Editing a nanobody against an archaeal HEAT repeat protein

A glycine sits on the exposed face of a helix in this binding site. Having no side chain, it lets a binder come right up to the backbone. It belongs to the target, a HEAT repeat domain-containing protein from a Candidatus Bathyarchaeota archaeon.

Target sequence: MEKWQEELLELIRNNQFREVVNRAVKIAKETGRYDEVARFLIGAGSGAGCRDEESAIMLIQEAEKIARDATVRDLARRAITVIRS

The binder was a nanobody of 118 residues, numbered sequentially here rather than by an antibody scheme.

Starting sequence: QVQLVESGGGLVQAGGSLRLSCAASGSIFSIYKMGWYRQAPGKERELVAAIKLFNGKTYYADSVKGRFTISRDNAKNTVYLQMNSLKPEDTAVYYCAAHDILTDSDYWGQGTQVTVSS

In silico complex, binder last:
Amino acid sequence: MEKWQEELLELIRNNQFREVVNRAVKIAKETGRYDEVARFLIGAGSGAGCRDEESAIMLIQEAEKIARDATVRDLARRAITVIRS
Amino acid sequence: QVQLVESGGGLVQAGGSLRLSCAASGSIFSIYKMGWYRQAPGKERELVAAIKLFNGKTYYADSVKGRFTISRDNAKNTVYLQMNSLKPEDTAVYYCAAHDILTDSDYWGQGTQVTVSS
Repeated sequence: MEKWQEELLELIRNNQFREVVNRAVKIAKETGRYDEVARFLIGAGSGAGCRDEESAIMLIQEAEKIARDATVRDLARRAITVIRS
Repeated sequence: QVQLVESGGGLVQAGGSLRLSCAASGSIFSIYKMGWYRQAPGKERELVAAIKLFNGKTYYADSVKGRFTISRDNAKNTVYLQMNSLKPEDTAVYYCAAHDILTDSDYWGQGTQVTVSS
């Protein structure tokens, strides 16, 4: 796992979800790796790390905004459906 | 890579109980759902129970409702299947499965045998 991924997971473990979003945007801009960051947020938001629907959706909605690839945006929308079902 | 290790299977008399465990390891951050499937000889693999990891919502096959309970310990990345009031027809190999939201891939354990004698 890359260093930036470990940093975001640590923030998630500490319930710092607003900071996850802010940090993820900065990482995407600094590295140019928009879709990689977006996919990471989708995965982390859908898994055991989030504790409620609000936090999960916050991460996944930000992933949708970050993504450049339409397939990644569609994945974010599918993940929101999973979270709400 | 995701690895799943089942444990807790065995031989038990009808009416008895067993508790299965499935520990997940590896790149598991995007696993959104885990569950148990079973397969008896000559039969198709069937879903027994599943649980969503972020909120704990559960699903059960009709044949096990009221007898089996799936649960999770997210801190240990482990799910459990408590099997009560076991019947001979519950005899099967039980497989743990994990579902990844990013890849739409399923990961499977090696299986654990449950045998219920009359």

Nothing was measured in a laboratory; all structures and effects on binding were computed. Each variant was compared with the parent sequence, meaning the best design so far, and its edits were carried forward only if it did better.

The first variant combined Phe29→Met and Ile31→Thr in the binder's CDR1 loop with Lys52→Ile and Phe54→Trp in CDR2. Phe29 had rested on target Phe40, Gly43 and Ala44, while Ile31 only grazed the site. Lys52 had hydrogen-bonded to target Val82 and Ser85, and Phe54 had lain against target Asp52, Glu53 and Ile83. With these edits, the binder was predicted to hold the target far less firmly. No reliable pose emerged, and no single edit could be blamed.

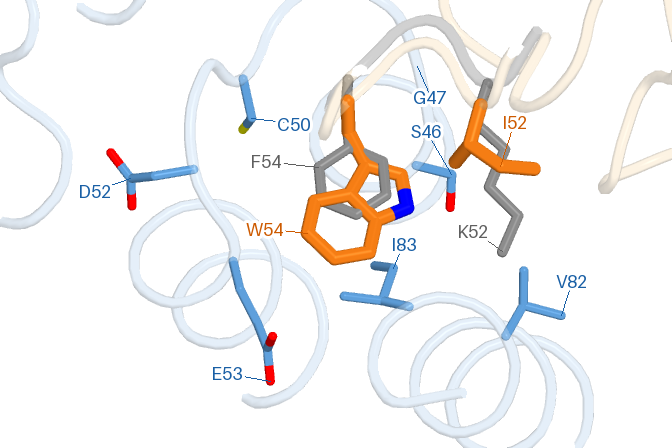
Phe54→Trp and Lys52→Ile near target Asp52, Glu53, Val82 and Ile83, with old side chains gray, new ones orange and target residues blue. These views use one predicted model apiece and draw its polar contacts as dashes; only those that persist from model to model count as bonds in the text.

Tyr32→His changed a CDR1 ring that touched target Ser46 and Val82. Once edited, the binder was expected to bind about as before. Histidine kept only the Ser46 contact, suggesting that reaching Val82 from here mattered little.

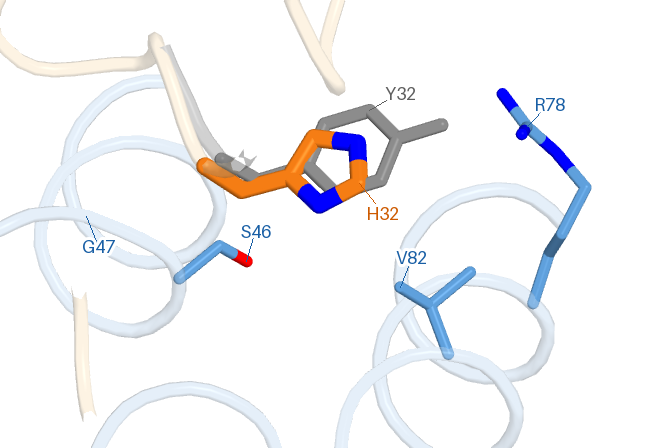
Tyr32→His beside target Ser46, Arg78 and Val82.

Tyr32→Ser removed that ring altogether. Upon this edit, the modelled complex formed less readily. Serine also touched target Ser46, but binder Asp104 lost its salt bridge to target Arg78. Since histidine had been tolerated, a ring here may have supported the neighbouring interface.

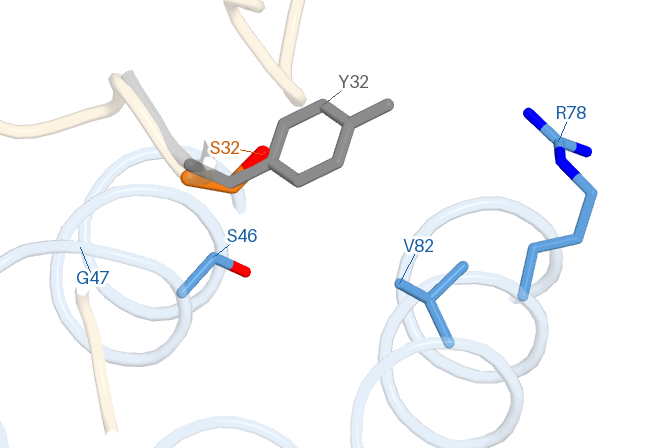
Tyr32→Ser beside target Ser46, Arg78 and Val82.

Ser30→Tyr in CDR1 and Leu53→Asp in CDR2 came with Leu102→Arg and Asp104→Val in CDR3. Ser30 had touched target Gly43, and Leu53 target Ala48. Leu102 had covered target Arg39, Ile42 and Gly43, while Asp104 paired with target Arg78. In silico, affinity declined sharply relative to the parent sequence. Tyr30 gained a hydrogen bond to the Arg39 backbone, but Arg102 touched only target Leu75, and the salt bridge vanished. Either loss could have contributed.

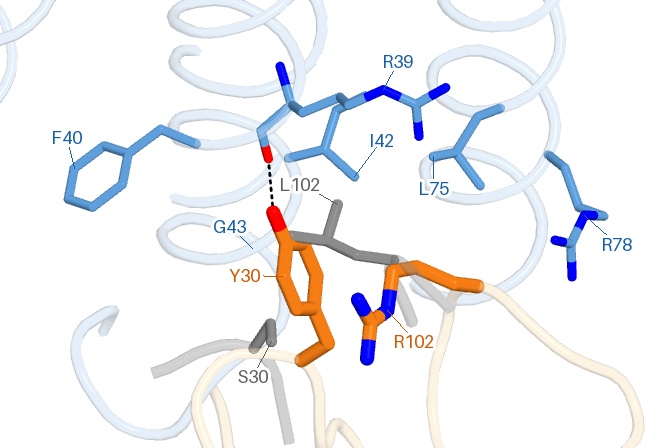
Leu102→Arg and Ser30→Tyr near target Arg39, Gly43 and Leu75.

Leu102→Met alone altered the residue covering target Arg39, Ile42 and Gly43. The resulting complex was predicted to be much looser than with the parent sequence. Methionine kept those contacts and reached target Leu75, while binder Phe54 lost touch with target Asp52. The spot seemed to need leucine's shape as well as its hydrophobicity.

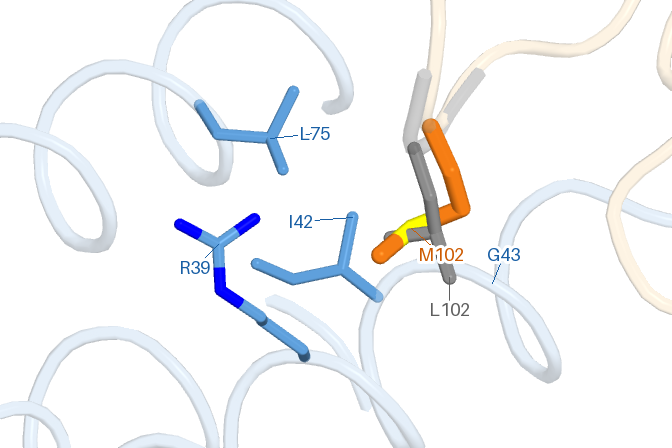
Leu102→Met among target Arg39, Ile42, Gly43 and Leu75.

Phe54→Ile replaced the CDR2 ring lying against target Asp52, Glu53 and Ile83. The prediction was that it strengthened binding, and the variant became the parent sequence. Isoleucine settled against target Cys50, Asp52 and Ala56, and binder Lys52 gained a hydrogen bond to the backbone of target Ile83. A smaller, branched side chain probably fitted this corner better.

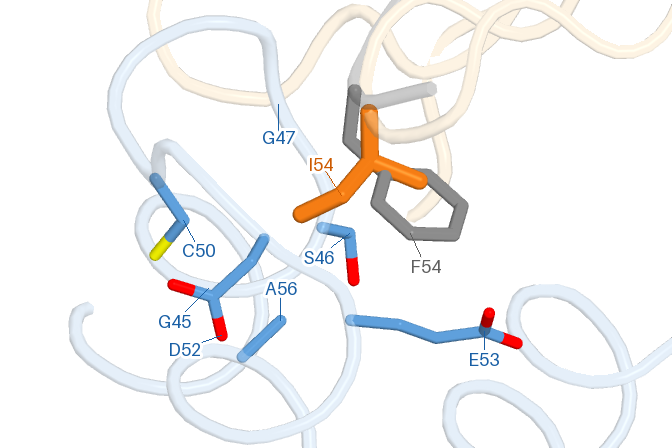
Phe54→Ile near target Cys50, Asp52, Glu53 and Ala56.

Lys52→Asp reversed the charge of a CDR2 residue that hydrogen-bonded to the backbone of target Val82, Ile83 and Ser85. With this edit, the binder was predicted to hold the target far less firmly, and it could not be placed reliably. Aspartate is short and cannot donate hydrogen bonds, so it probably suited the carbonyl oxygens at this helix end poorly.

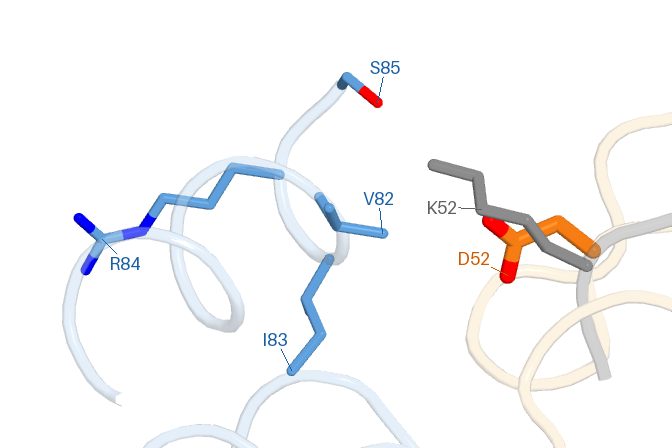
Lys52→Asp near target Val82, Ile83, Arg84 and Ser85.

His99→Arg changed a CDR3 residue with no lasting contact with the target. Once it carried arginine, the binder was expected to bind more tightly, and the edit was kept. Arg99 made no stable contact either, but binder Asn55 now leaned on target Glu53, and binder Asp104 on target Arg78. The benefit may have come indirectly, through loop positioning.

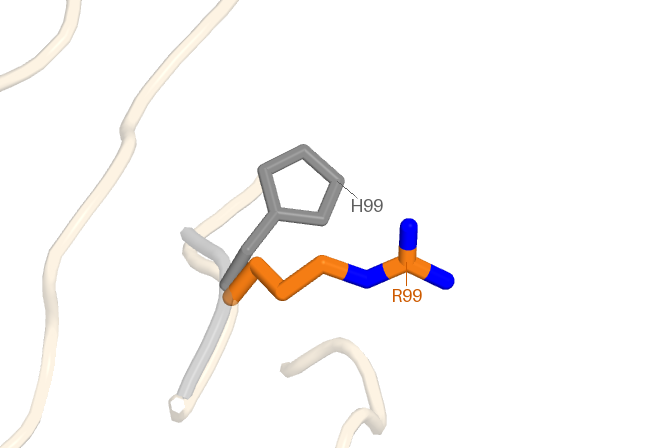
His99→Arg, with no target residue near enough to draw.

Lys52→Gln put a neutral amide in place of the lysine bonded to the backbone of target Val82, Ile83 and Ser85. Upon this edit, the modelled complex formed about as readily, so lysine stayed. Glutamine bonded only to Val82, and CDR3 lost some contact with target Arg78. A hydrogen-bond donor apparently sufficed without a positive charge.

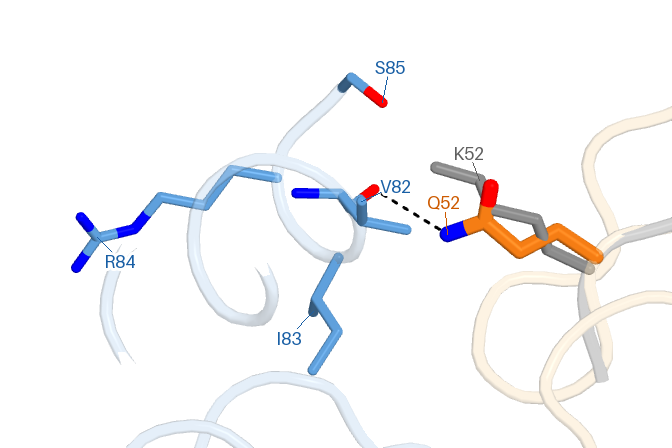
Lys52→Gln near target Val82, Ile83, Arg84 and Ser85.

Ile28→Thr altered a CDR1 residue that did not consistently touch the target. Computed affinity was on par with the parent sequence. Threonine did not engage the target either, which probably explained the indifference.

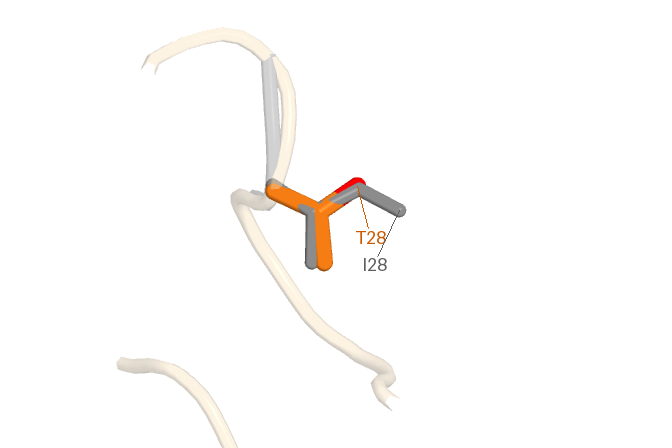
Ile28→Thr, with no target residue within drawing range.

Ile54→Phe restored the original ring where isoleucine touched target Cys50, Asp52 and Ala56. The complex was predicted to be looser than with the parent sequence. The ring resumed its old contacts, while hydrogen bonds from binder Lys52 to target Ile83 and from binder Asn55 to target Glu53 disappeared. This supported the idea that isoleucine let its neighbours sit better.

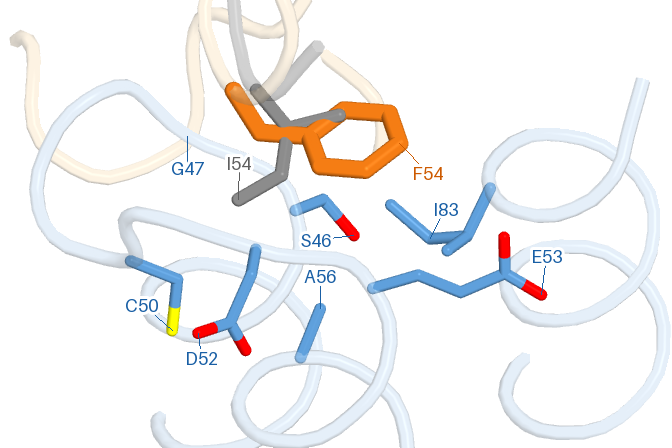
Ile54→Phe near target Cys50, Asp52, Glu53 and Ile83.

Leu102→Phe put an aromatic ring in place of the CDR3 leucine that covered target Arg39, Ile42 and Gly43 and made a backbone hydrogen bond to Arg39. The prediction was that it greatly weakened binding. The ring touched the same three residues and added target Leu75, but binder Phe29 lost target Ala44, binder Ser30 lost target Gly43, and binder Lys52 lost its bond to target Ile83. As with methionine, a side chain that reached further may have shifted the other loops out of place.

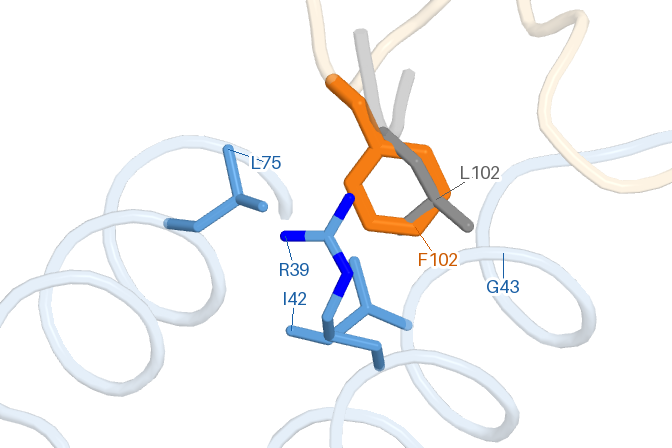
Leu102→Phe among target Arg39, Ile42, Gly43 and Leu75.

Ile101→Asp changed a CDR3 residue that nestled against target Ser46, Ala79 and Val82 and made a backbone hydrogen bond to target Arg78. With this edit, the binder was predicted to hold the target much less firmly. No dependable pose was found, plausibly because burying a charge on this largely nonpolar patch was costly.

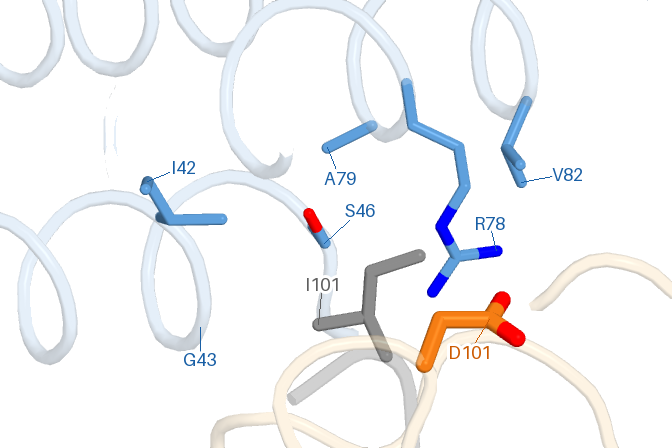
Ile101→Asp, laid onto the earlier design's pose, near target Ser46, Arg78, Ala79 and Val82.

Phe29→His, Ser30→Asn, Asn55→Asp and Asp104→Gly came together. In the parent sequence, Phe29 touched target Leu9, Phe40, Gly43 and Ala44, and Ser30 met Gly43. Asn55 bonded to target Glu53, and Asp104 to target Arg78. Once it carried these edits, the binder was expected to bind far more loosely. His29 kept only Phe40, Asn30 made little contact, Asp55 put a negative charge beside Glu53, and the salt bridge was gone. Lost packing and charge repulsion were both plausible causes, though neither was isolated.

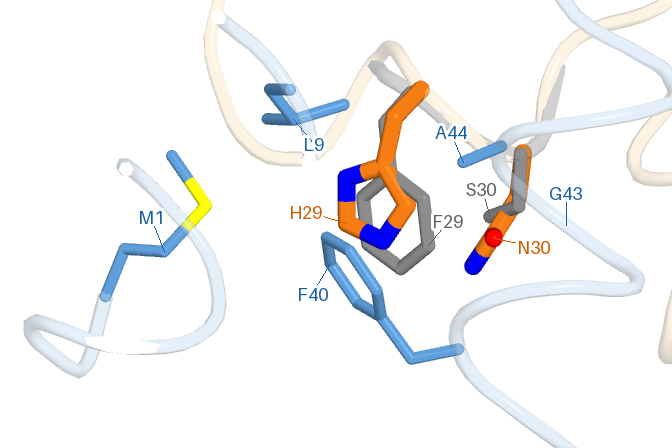
Phe29→His and Ser30→Asn near target Leu9, Phe40, Gly43 and Ala44.

Ser30→Leu enlarged the CDR1 residue facing target Gly43. Upon this edit, the modelled complex formed far less readily. Leucine still touched the glycine, but binder Leu102 no longer did. Binder Phe29 also lost target Leu9, and framework Asn74 lost target Ala48. The added bulk probably prevented a close approach to the helix.

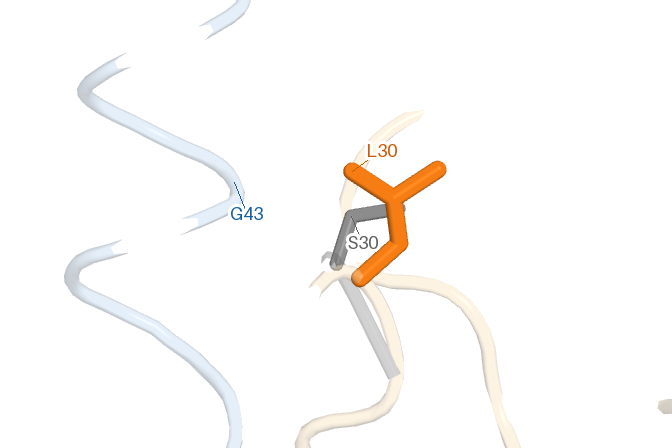
Ser30→Leu opposite target Gly43.

Phe29→Tyr and Lys33→Arg in CDR1 were combined with Lys52→Gln in CDR2 and Asp106→Thr in CDR3. Phe29 had covered target Leu9, Phe40, Gly43 and Ala44, and Lys52 had bonded to the target's C-terminal backbone. The other two had no persistent contacts. In silico, affinity improved over the parent sequence, and all four edits were kept. Tyr29 retained the old contacts and reached target Met1, and Gln52 bonded to the backbone of target Val82 and Ile83, although binder Asn55 and Ile101 lost some contact. Tyrosine's reach may have helped, but no edit could be credited alone.

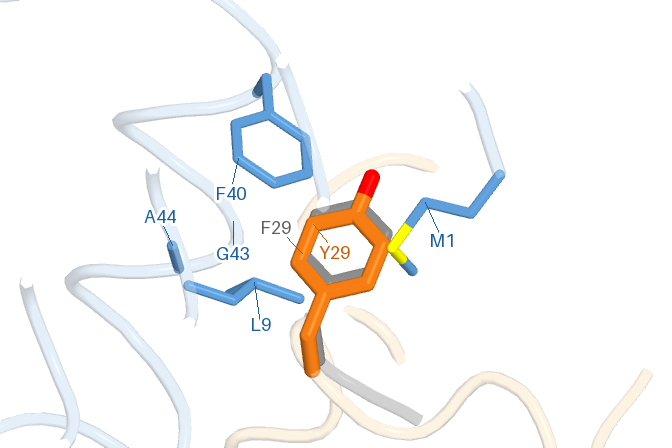
Phe29→Tyr among target Met1, Leu9, Phe40, Gly43 and Ala44.

Tyr29→Pro replaced the aromatic ring spanning target Met1, Leu9, Phe40, Gly43 and Ala44. The complex was predicted to be far looser than with the parent sequence. Proline only skimmed the patch, probably because it was too short to cover it, and its rigid backbone may also have reshaped CDR1.

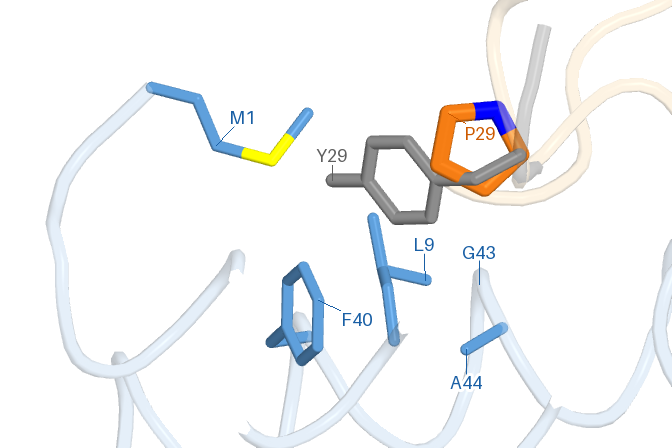
Tyr29→Pro near target Met1, Leu9, Phe40, Gly43 and Ala44.

The best design overall carried Phe29→Tyr, Lys33→Arg, Lys52→Gln, Phe54→Ile, His99→Arg and Asp106→Thr. It was predicted to bind far better than the starting nanobody, with a confidently modelled interface.

Final sequence: QVQLVESGGGLVQAGGSLRLSCAASGSIYSIYRMGWYRQAPGKERELVAAIQLINGKTYYADSVKGRFTISRDNAKNTVYLQMNSLKPEDTAVYYCAARDILTDSTYWGQGTQVTVSS

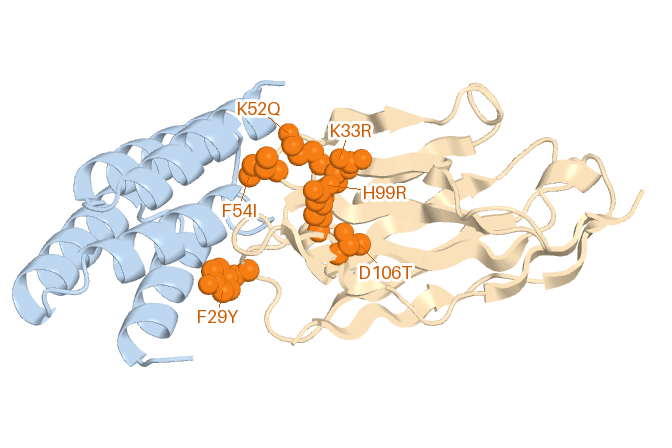
The whole final complex, with the target pale blue, the binder pale orange and side chains that differ from the start as orange spheres.

The predictions favored a binder fitted closely around target Gly43, with a large aromatic ring at binder position 29, a small serine at 30 and leucine at 102. Nearby, they favored a ring at 32 and nonpolar isoleucine at 101. In CDR2, they preferred isoleucine to phenylalanine at 54, and a long hydrogen-bond donor, lysine or glutamine, at 52 to meet the target's C-terminal backbone. Arginine at 99 was favored despite making no stable contact itself. The choices to avoid were aspartate at 52 or 101, proline at 29, bulk at 30, serine at 32, and methionine or phenylalanine at 102, even though both reached more of the target.